Editing a nanobody against an Anaerotruncus DUF3847 protein

The target is a DUF3847 domain-containing protein from Anaerotruncus: MPLNDLIASYQQTITALQKRREELRRRTRLVRGKAYLDLLRRIDTLAAEERDTLEALRLLSRCKRWN

The starting binder is a 119-residue nanobody: QVQLQESGGGLVQAGGSLRLSCAASGTLFSIYIMGWYRQAPGKQREWVAGISSDGGTKYADFVKGRFTISRDNAKNTVFLQMNSLKPEDTAVYYCNRIRFPGDTDAAPWGKGTQVTVSS

In silico complex, binder last:
């Protein structure tokens, strides 16, 4: 896959993660108990994946600057 | 975390068709950009096709309209329809999220599915 398309793919993934995390945050206001804790766990999972994806994008951006 | 299982490979004559399937696990499948890769003996793994979360597709130049990638987010499944197969398409085919080699993501490759195209 061309480098610019690969970078765009990572950017799209980050945007999707952020949108899903915000959607789940809104839902936390509508539930309690086990459902609430489940949403918090899912939000944490999305945050961890976003952090990992951002680090990968940072490495890719270094490669683009060298080219 | 994503676990991956490829299937649908086999032996076919040149000009034939195969449909590959990839079962993925995890709740993040619908977010990822998914792709197919292939590796022939003694060669590096190469990207074949990619599909974004909303269905946008991209293909390597050697595909030349012969392959079609698709996904079913409800079933956590990615497909590769391969038509007009050639002997040079012979390889083990893998699915994964789109990634670069330096990505330290812990998503391992699956076993792949063997495609063999006879002349």
């Amino acid at each position: 896959m061309p480098l610019n398309d690969l970078i765009a793919s990572y950017q799209q993934t980050i945007t999707a993660l952020q949108k899903r995390r915000e959607e789940l945050r809104r839902r936390t206001r509508l539930v309690r108990g086990k459902a609430y804790l489940d949403l918090l766990r899912r939000i944490d999972t999305l945050a961890a994946e976003e952090r990992d994806t951002l680090e990968a994008l940072r490495l890719l951006s270094r490669c683009k600057r060298w080219n | 975390q994503v676990q991956l299982q490829e299937s649908g490979g086999g032996l076919v004559q040149a000009g034939g068709s195969l449909r590959l399937s990839c079962a993925a696990s995890g709740t993040l499948f619908s977010i990822y950009i998914m792709g197919w890769y292939r590796q022939a003996p003694g060669k590096q793994r190469e990207w074949v096709a990619g599909i974004s979360s909303d269905g946008g597709t991209k293909y390597a130049d050697f595909v030349k309209g012969r392959f079609t990638i698709s996904r079913d987010n409800a079933k956590n499944t990615v497909f590769l329809q391969m038509n007009s197969l050639k002997p040079e398409d012979t390889a083990v085919y893998y699915c994964n999220r789109i990634r670069f080699p330096g990505d330290t993501d812990a998503a391992p490759w699956g076993k792949g599915t063997q495609v063999t195209v006879s002349s």

The site is mostly helical. The binder's CDR1 loop lies against target residues including L17, R20 and E49, CDR2 reaches target D5, and CDR3 covers the area around target Y10. Residues are numbered sequentially along each chain, without an antibody scheme.

All structures and binding outcomes here are computed, with no experiment behind them. Each variant is built from and compared with the best design so far, called the template.

Where does the K58V variant land relative to the template? Prediction: far below it. Binder K58, in CDR2, forms a salt bridge with target D5. Valine is short and uncharged, so it cannot replace that pairing, which may be why no reliable binding pose emerges.

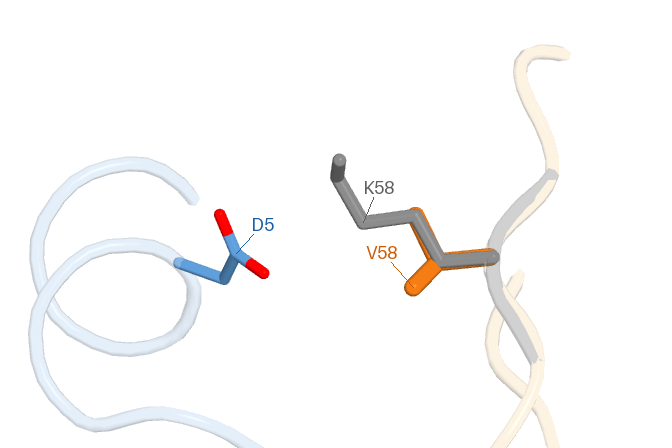
K58V laid onto the template's pose, with the old side chain gray, the new one orange and target D5 blue. These views use one predicted model apiece and draw its polar contacts as dashes; the description keeps to bonds found in a majority of the models.

Would T27S/S30D likely compromise the binder's hold? Prediction: unlikely; it would probably tighten. In CDR1, S30 only grazes target R20, whereas aspartate forms a salt bridge with it. Binder position 27 has no lasting contact either way, and binder L28 slips off target L46. The new charge pair is the plausible source of the gain, though the edits are not tested apart. Both enter the template.

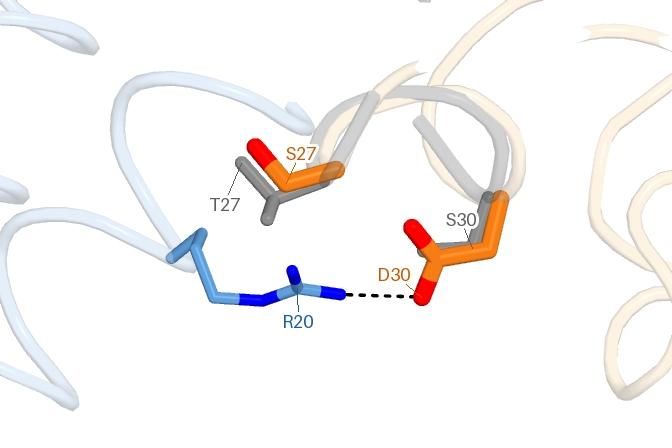
S30D and T27S with target R20.

Does the S53G/D105H variant retain less affinity than the template? Prediction: no, it holds more. In CDR3, D105 sits against target D52, placing negative charges together. Histidine keeps the contact and presumably relieves the repulsion. Position 53 in CDR2 has no consistent contact, but glycine could still contribute through loop shape. Binder L28 regains target L46, while binder K58 and F100 lose some packing. This variant becomes the template.

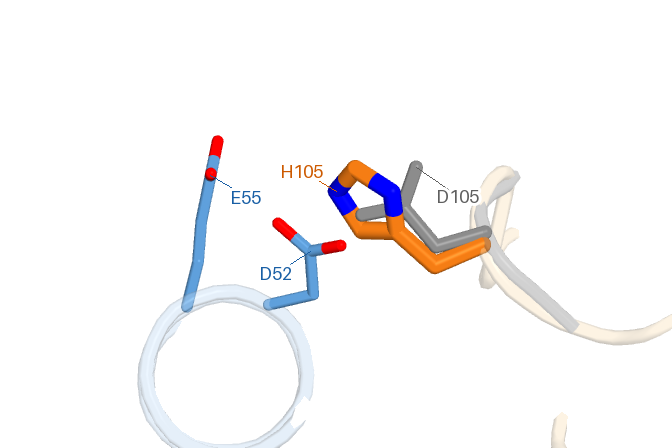
D105H with target D52 and E55.

Where does L28V/R99T land against the template? Prediction: below it. The shorter valine in CDR1 keeps target L46 but no longer reaches E49. Position 99 in CDR3 only brushes target L6 and Y10, before and after. Other contacts shift in both directions, including the loss of binder F100's backbone hydrogen bond to target Y10. Either edit could be responsible.

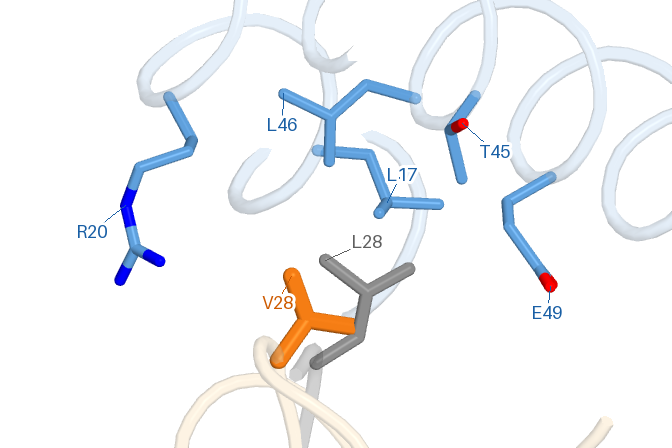
L28V with target L17, R20, T45, L46 and E49.

Would L28I/A106P likely loosen the binder's grip? Prediction: yes, severely. Like valine, isoleucine keeps target L46 and loses E49. Position 106 in CDR3 has no lasting contact as either residue. Proline might constrain the loop unfavorably, but the contacts alone do not explain so large a drop.

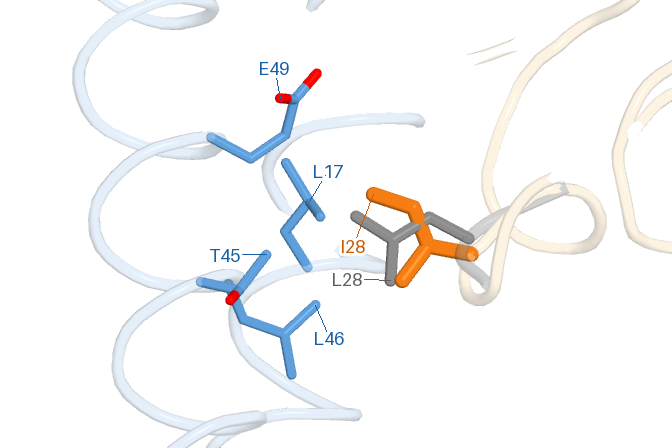
L28I with target L17, T45, L46 and E49.

Does the R97L variant retain less affinity than the template? Prediction: yes, far less. Binder R97, in CDR3, forms a salt bridge with target E49. Leucine lacks both the charge and the reach, and finds no replacement contact.

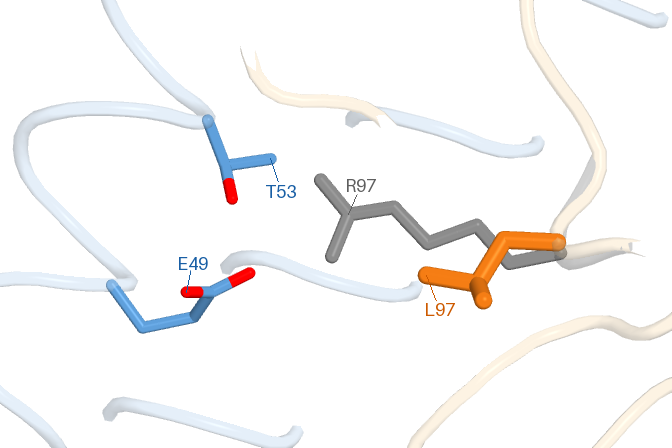
R97L with target E49 and T53.

Where does R97Y stand relative to the template? Prediction: far below it. The bridge to target E49 disappears again, and binder Y32 stops packing against that glutamate. A large side chain that can donate a hydrogen bond is apparently no substitute for arginine.

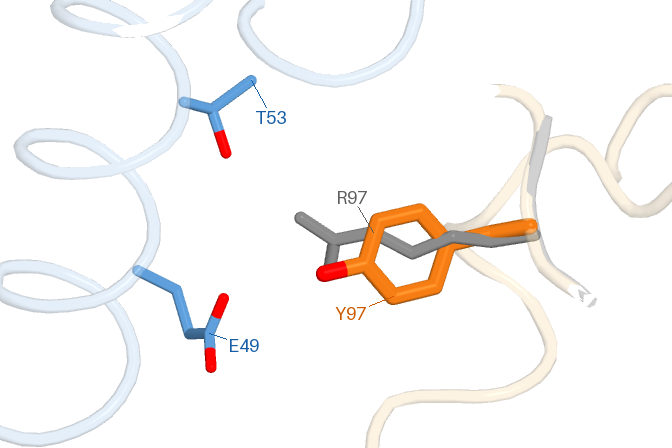
R97Y with target E49 and T53.

Would S52T likely compromise the hold? Prediction: unlikely; it probably stays about the same. Serine and threonine at this CDR2 position both just skim target Q12, so the extra methyl group seems to matter little. Binder H105 picks up a hydrogen bond to target E55 without a clear benefit, and the template keeps serine.

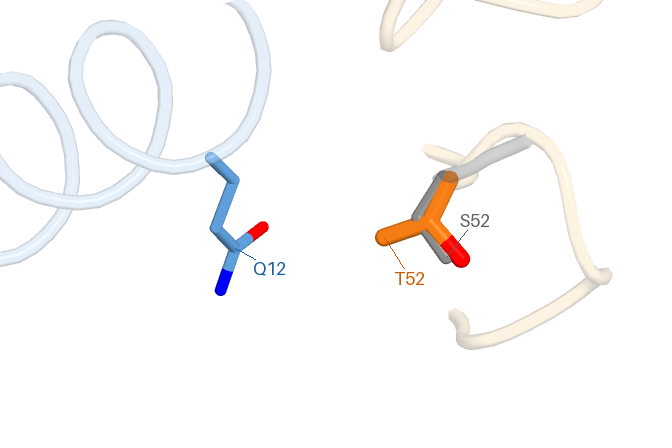
S52T with target Q12.

Does K58Q/D103V retain less affinity than the template? Prediction: yes, far less. In the template, binder K58 pairs with target D5, and D103 in CDR3 rests against target Y10 and hydrogen bonds to it. Glutamine removes the positive charge, valine removes the hydrogen bond acceptor, and the variant cannot be placed on the target with confidence.

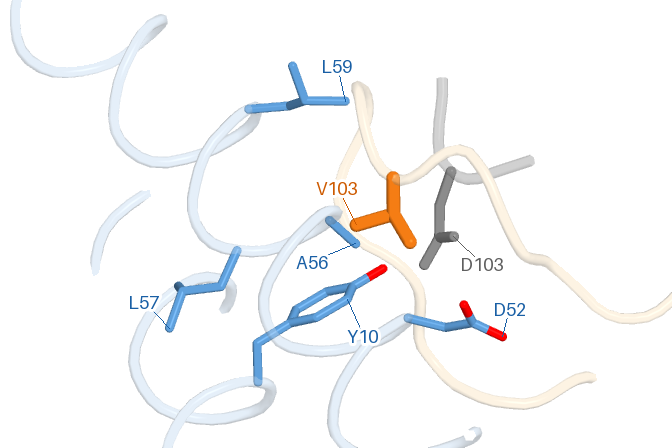
D103V laid onto the template's pose, with target Y10, D52, A56, L57 and L59.

Where does D30M/I31V land relative to the template? Prediction: far below it. Methionine cannot keep binder D30's salt bridge to target R20, and valine shortens the CDR1 side chain that nestles against target A16, L17 and R20. Either change could undermine this end of the interface, but the pose is too uncertain to show new contacts.

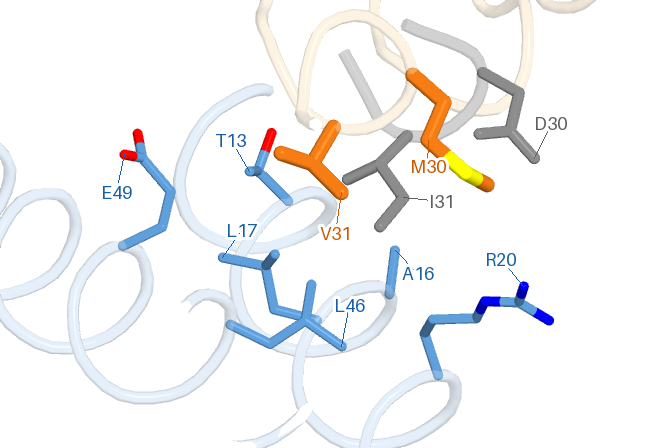
D30M and I31V with target residues including A16, L17 and R20.

Would D30T/I98P likely weaken the hold? Prediction: yes, it probably would. Threonine gives up the bridge to target R20. In CDR3, I98 lies against target M1, whereas proline meets target S9. Binder D103 gains contact with target A56, but binder K58 loses its bridge to target D5. The lost charge pairs plausibly outweigh the new packing.

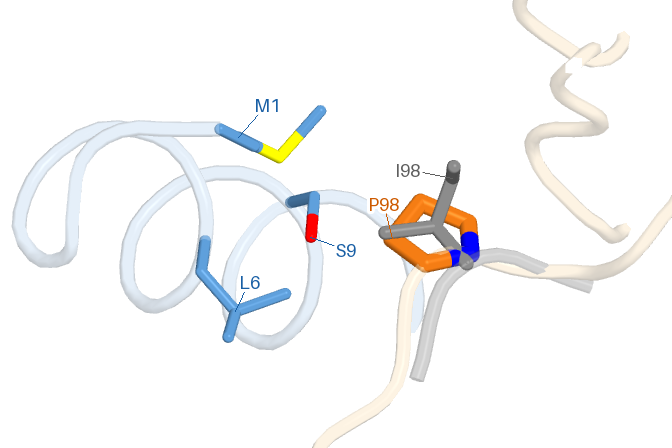
I98P with target M1, L6 and S9.

Does the I33A variant retain less affinity than the template? Prediction: no, it holds more. In CDR1, I33 presses against target S9 and Q12, while alanine only grazes S9 and T13. Binder K58 now packs against target D5 and binder H105 hydrogen bonds to target E55, although binder Y32 loses its packing on target E49. Less bulk may let the nanobody settle more comfortably against the helix. I33A joins the template.

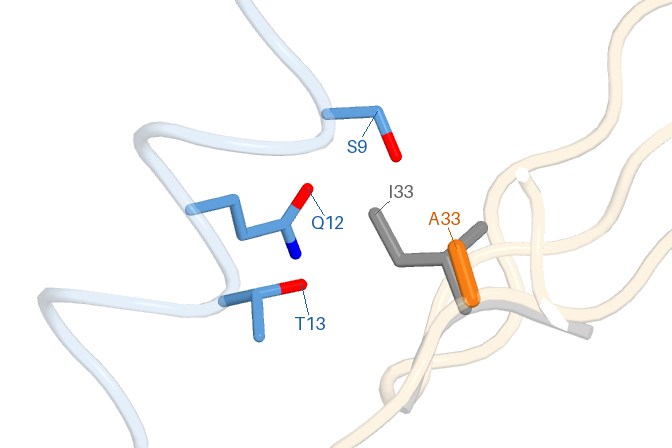
I33A with target S9, Q12 and T13.

Where does Y32L/R97F fall relative to the template? Prediction: far below it. Target E49 loses both the hydrogen bond from binder Y32 and the salt bridge from binder R97. Leucine scarcely reaches target T13 and E49, and phenylalanine finds no stable partner. Among other shifts, binder R99 bridges to target E49 and binder D54 bonds to target Q12, apparently without making up the loss.

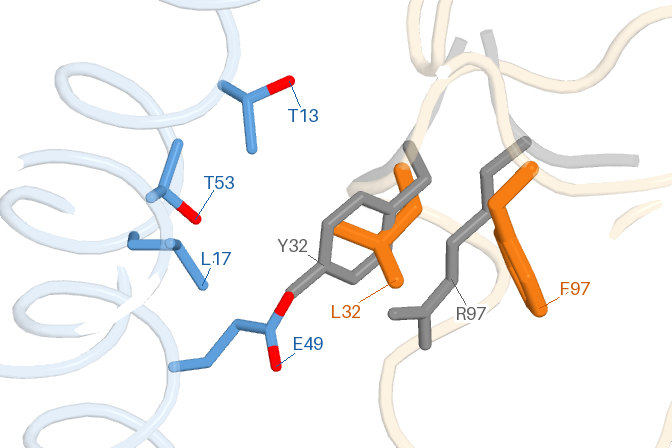
Y32L and R97F with target T13, L17, E49 and T53.

Would R97G likely compromise the hold? Prediction: yes, it probably loosens. Glycine also forfeits the bridge to target E49. The penalty is milder than for leucine or tyrosine, perhaps because glycine leaves no ill-fitting bulk, though those edits were made on a different template.

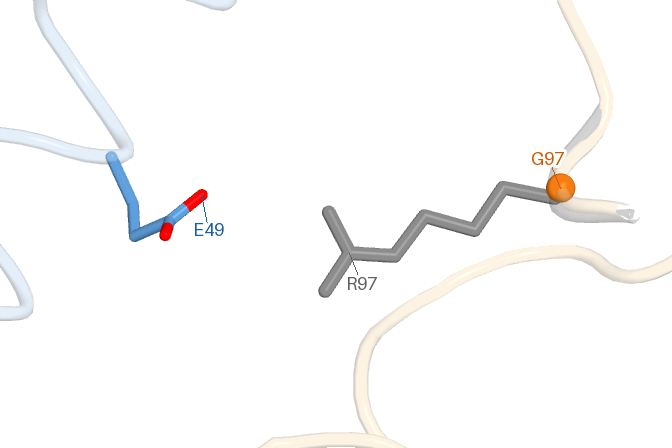
R97G with target E49.

Does Y32S/F100R retain less affinity than the template? Prediction: yes, far less. Binder F100 occupies a hydrophobic patch formed by target Y10, A56, L59 and L60, probably a poor home for charged arginine. Serine is likely too short to reproduce binder Y32's contacts with target T13 and E49. No dependable pose results, and the two effects cannot be separated.

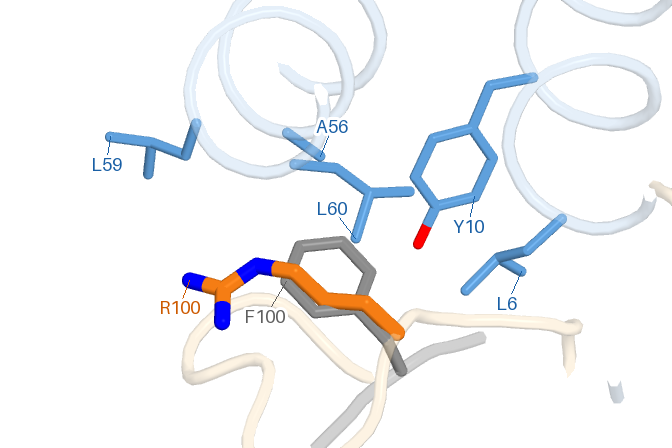
F100R with target L6, Y10, A56, L59 and L60.

Where does I98D/R99D land against the template? Prediction: far below it. Binder I98 leans on target M1, and binder R99 lightly touches target L6 and Y10. Adjacent aspartates may suit neither these largely nonpolar neighbors nor a site already rich in acidic residues. The variant has no convincing placement on the target.

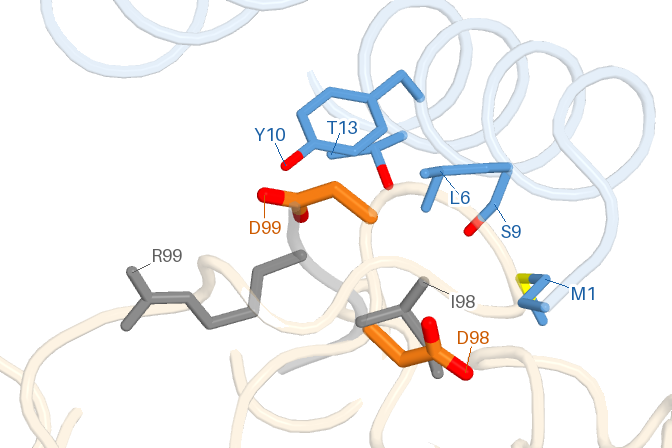
I98D and R99D laid onto the template's pose, with target M1, L6, S9, Y10 and T13.

Would D103V alone likely compromise the hold? Prediction: yes, severely. Valine loses the hydrogen bond to target Y10 and only brushes Y10 and A56. Binder F100 also shifts, leaving target Y10, A56 and L59 for L6 and C63, which suggests that the aspartate helps position the loop. This edit could by itself account for the K58Q/D103V result.

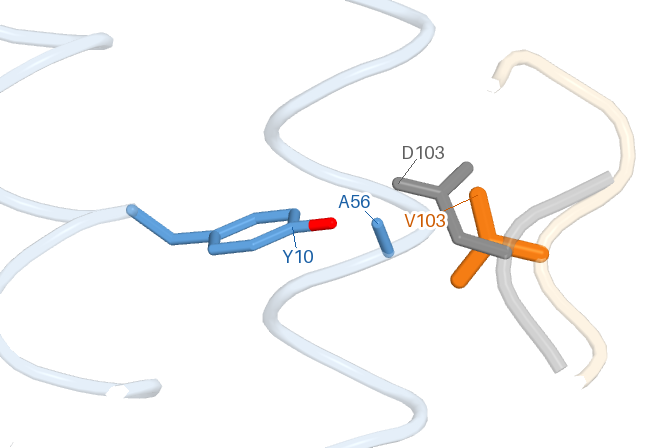
D103V with target Y10 and A56.

Does the Y32E variant retain less affinity than the template? Prediction: yes, far less. Binder Y32 lies against target T13 and hydrogen bonds to target E49. Glutamate removes the ring and would bring a like charge toward E49, which may explain why no trustworthy pose is found.

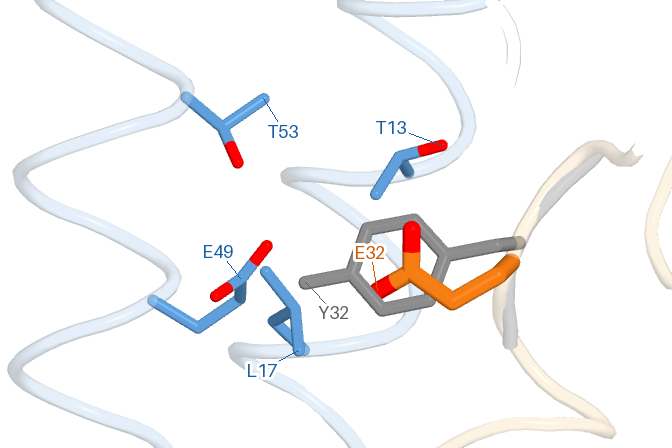
Y32E with target T13, L17, E49 and T53.

The best design overall is T27S/S30D/I33A/S53G/D105H, which has a confidently modelled interface and is predicted to bind far better than the start: QVQLQESGGGLVQAGGSLRLSCAASGSLFDIYAMGWYRQAPGKQREWVAGISGDGGTKYADFVKGRFTISRDNAKNTVFLQMNSLKPEDTAVYYCNRIRFPGDTHAAPWGKGTQVTVSS

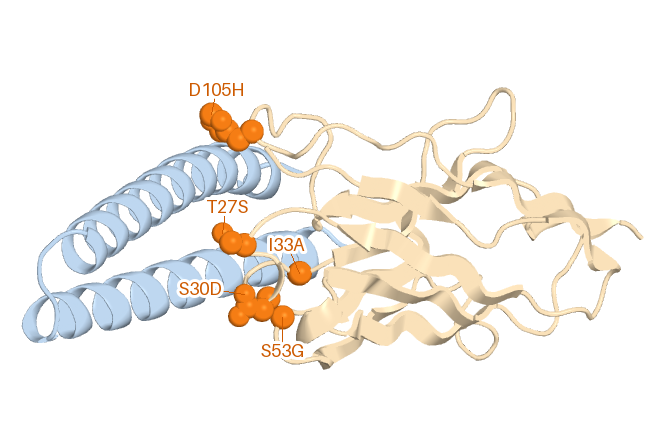
The final complex, with the target pale blue, the binder pale orange and side chains that differ from the start as orange spheres.

The predictions favor a binder that complements this target's charges: aspartate at 30 for target R20, lysine at 58 for target D5, and arginine at 97 with tyrosine at 32 for target E49. They also favor phenylalanine at 100 in the hydrophobic patch, supported by aspartate at 103 bonding to target Y10. The best design keeps nonpolar packing from binder L28 on target L46, binder I31 around target L17, and binder W47 and I98 on target M1. Small alanine is preferred to isoleucine at binder position 33, and histidine at 105 appears to suit target D52 and E55. The evidence for binder positions 28, 30, 31, 98, 100 and 105 comes only from paired edits, and W47 is untested.

The predictions argue against trading salt bridges or hydrogen bonds for hydrophobic bulk, putting charges at binder positions 98 and 100, and pointing acidic side chains at target E49 or D52.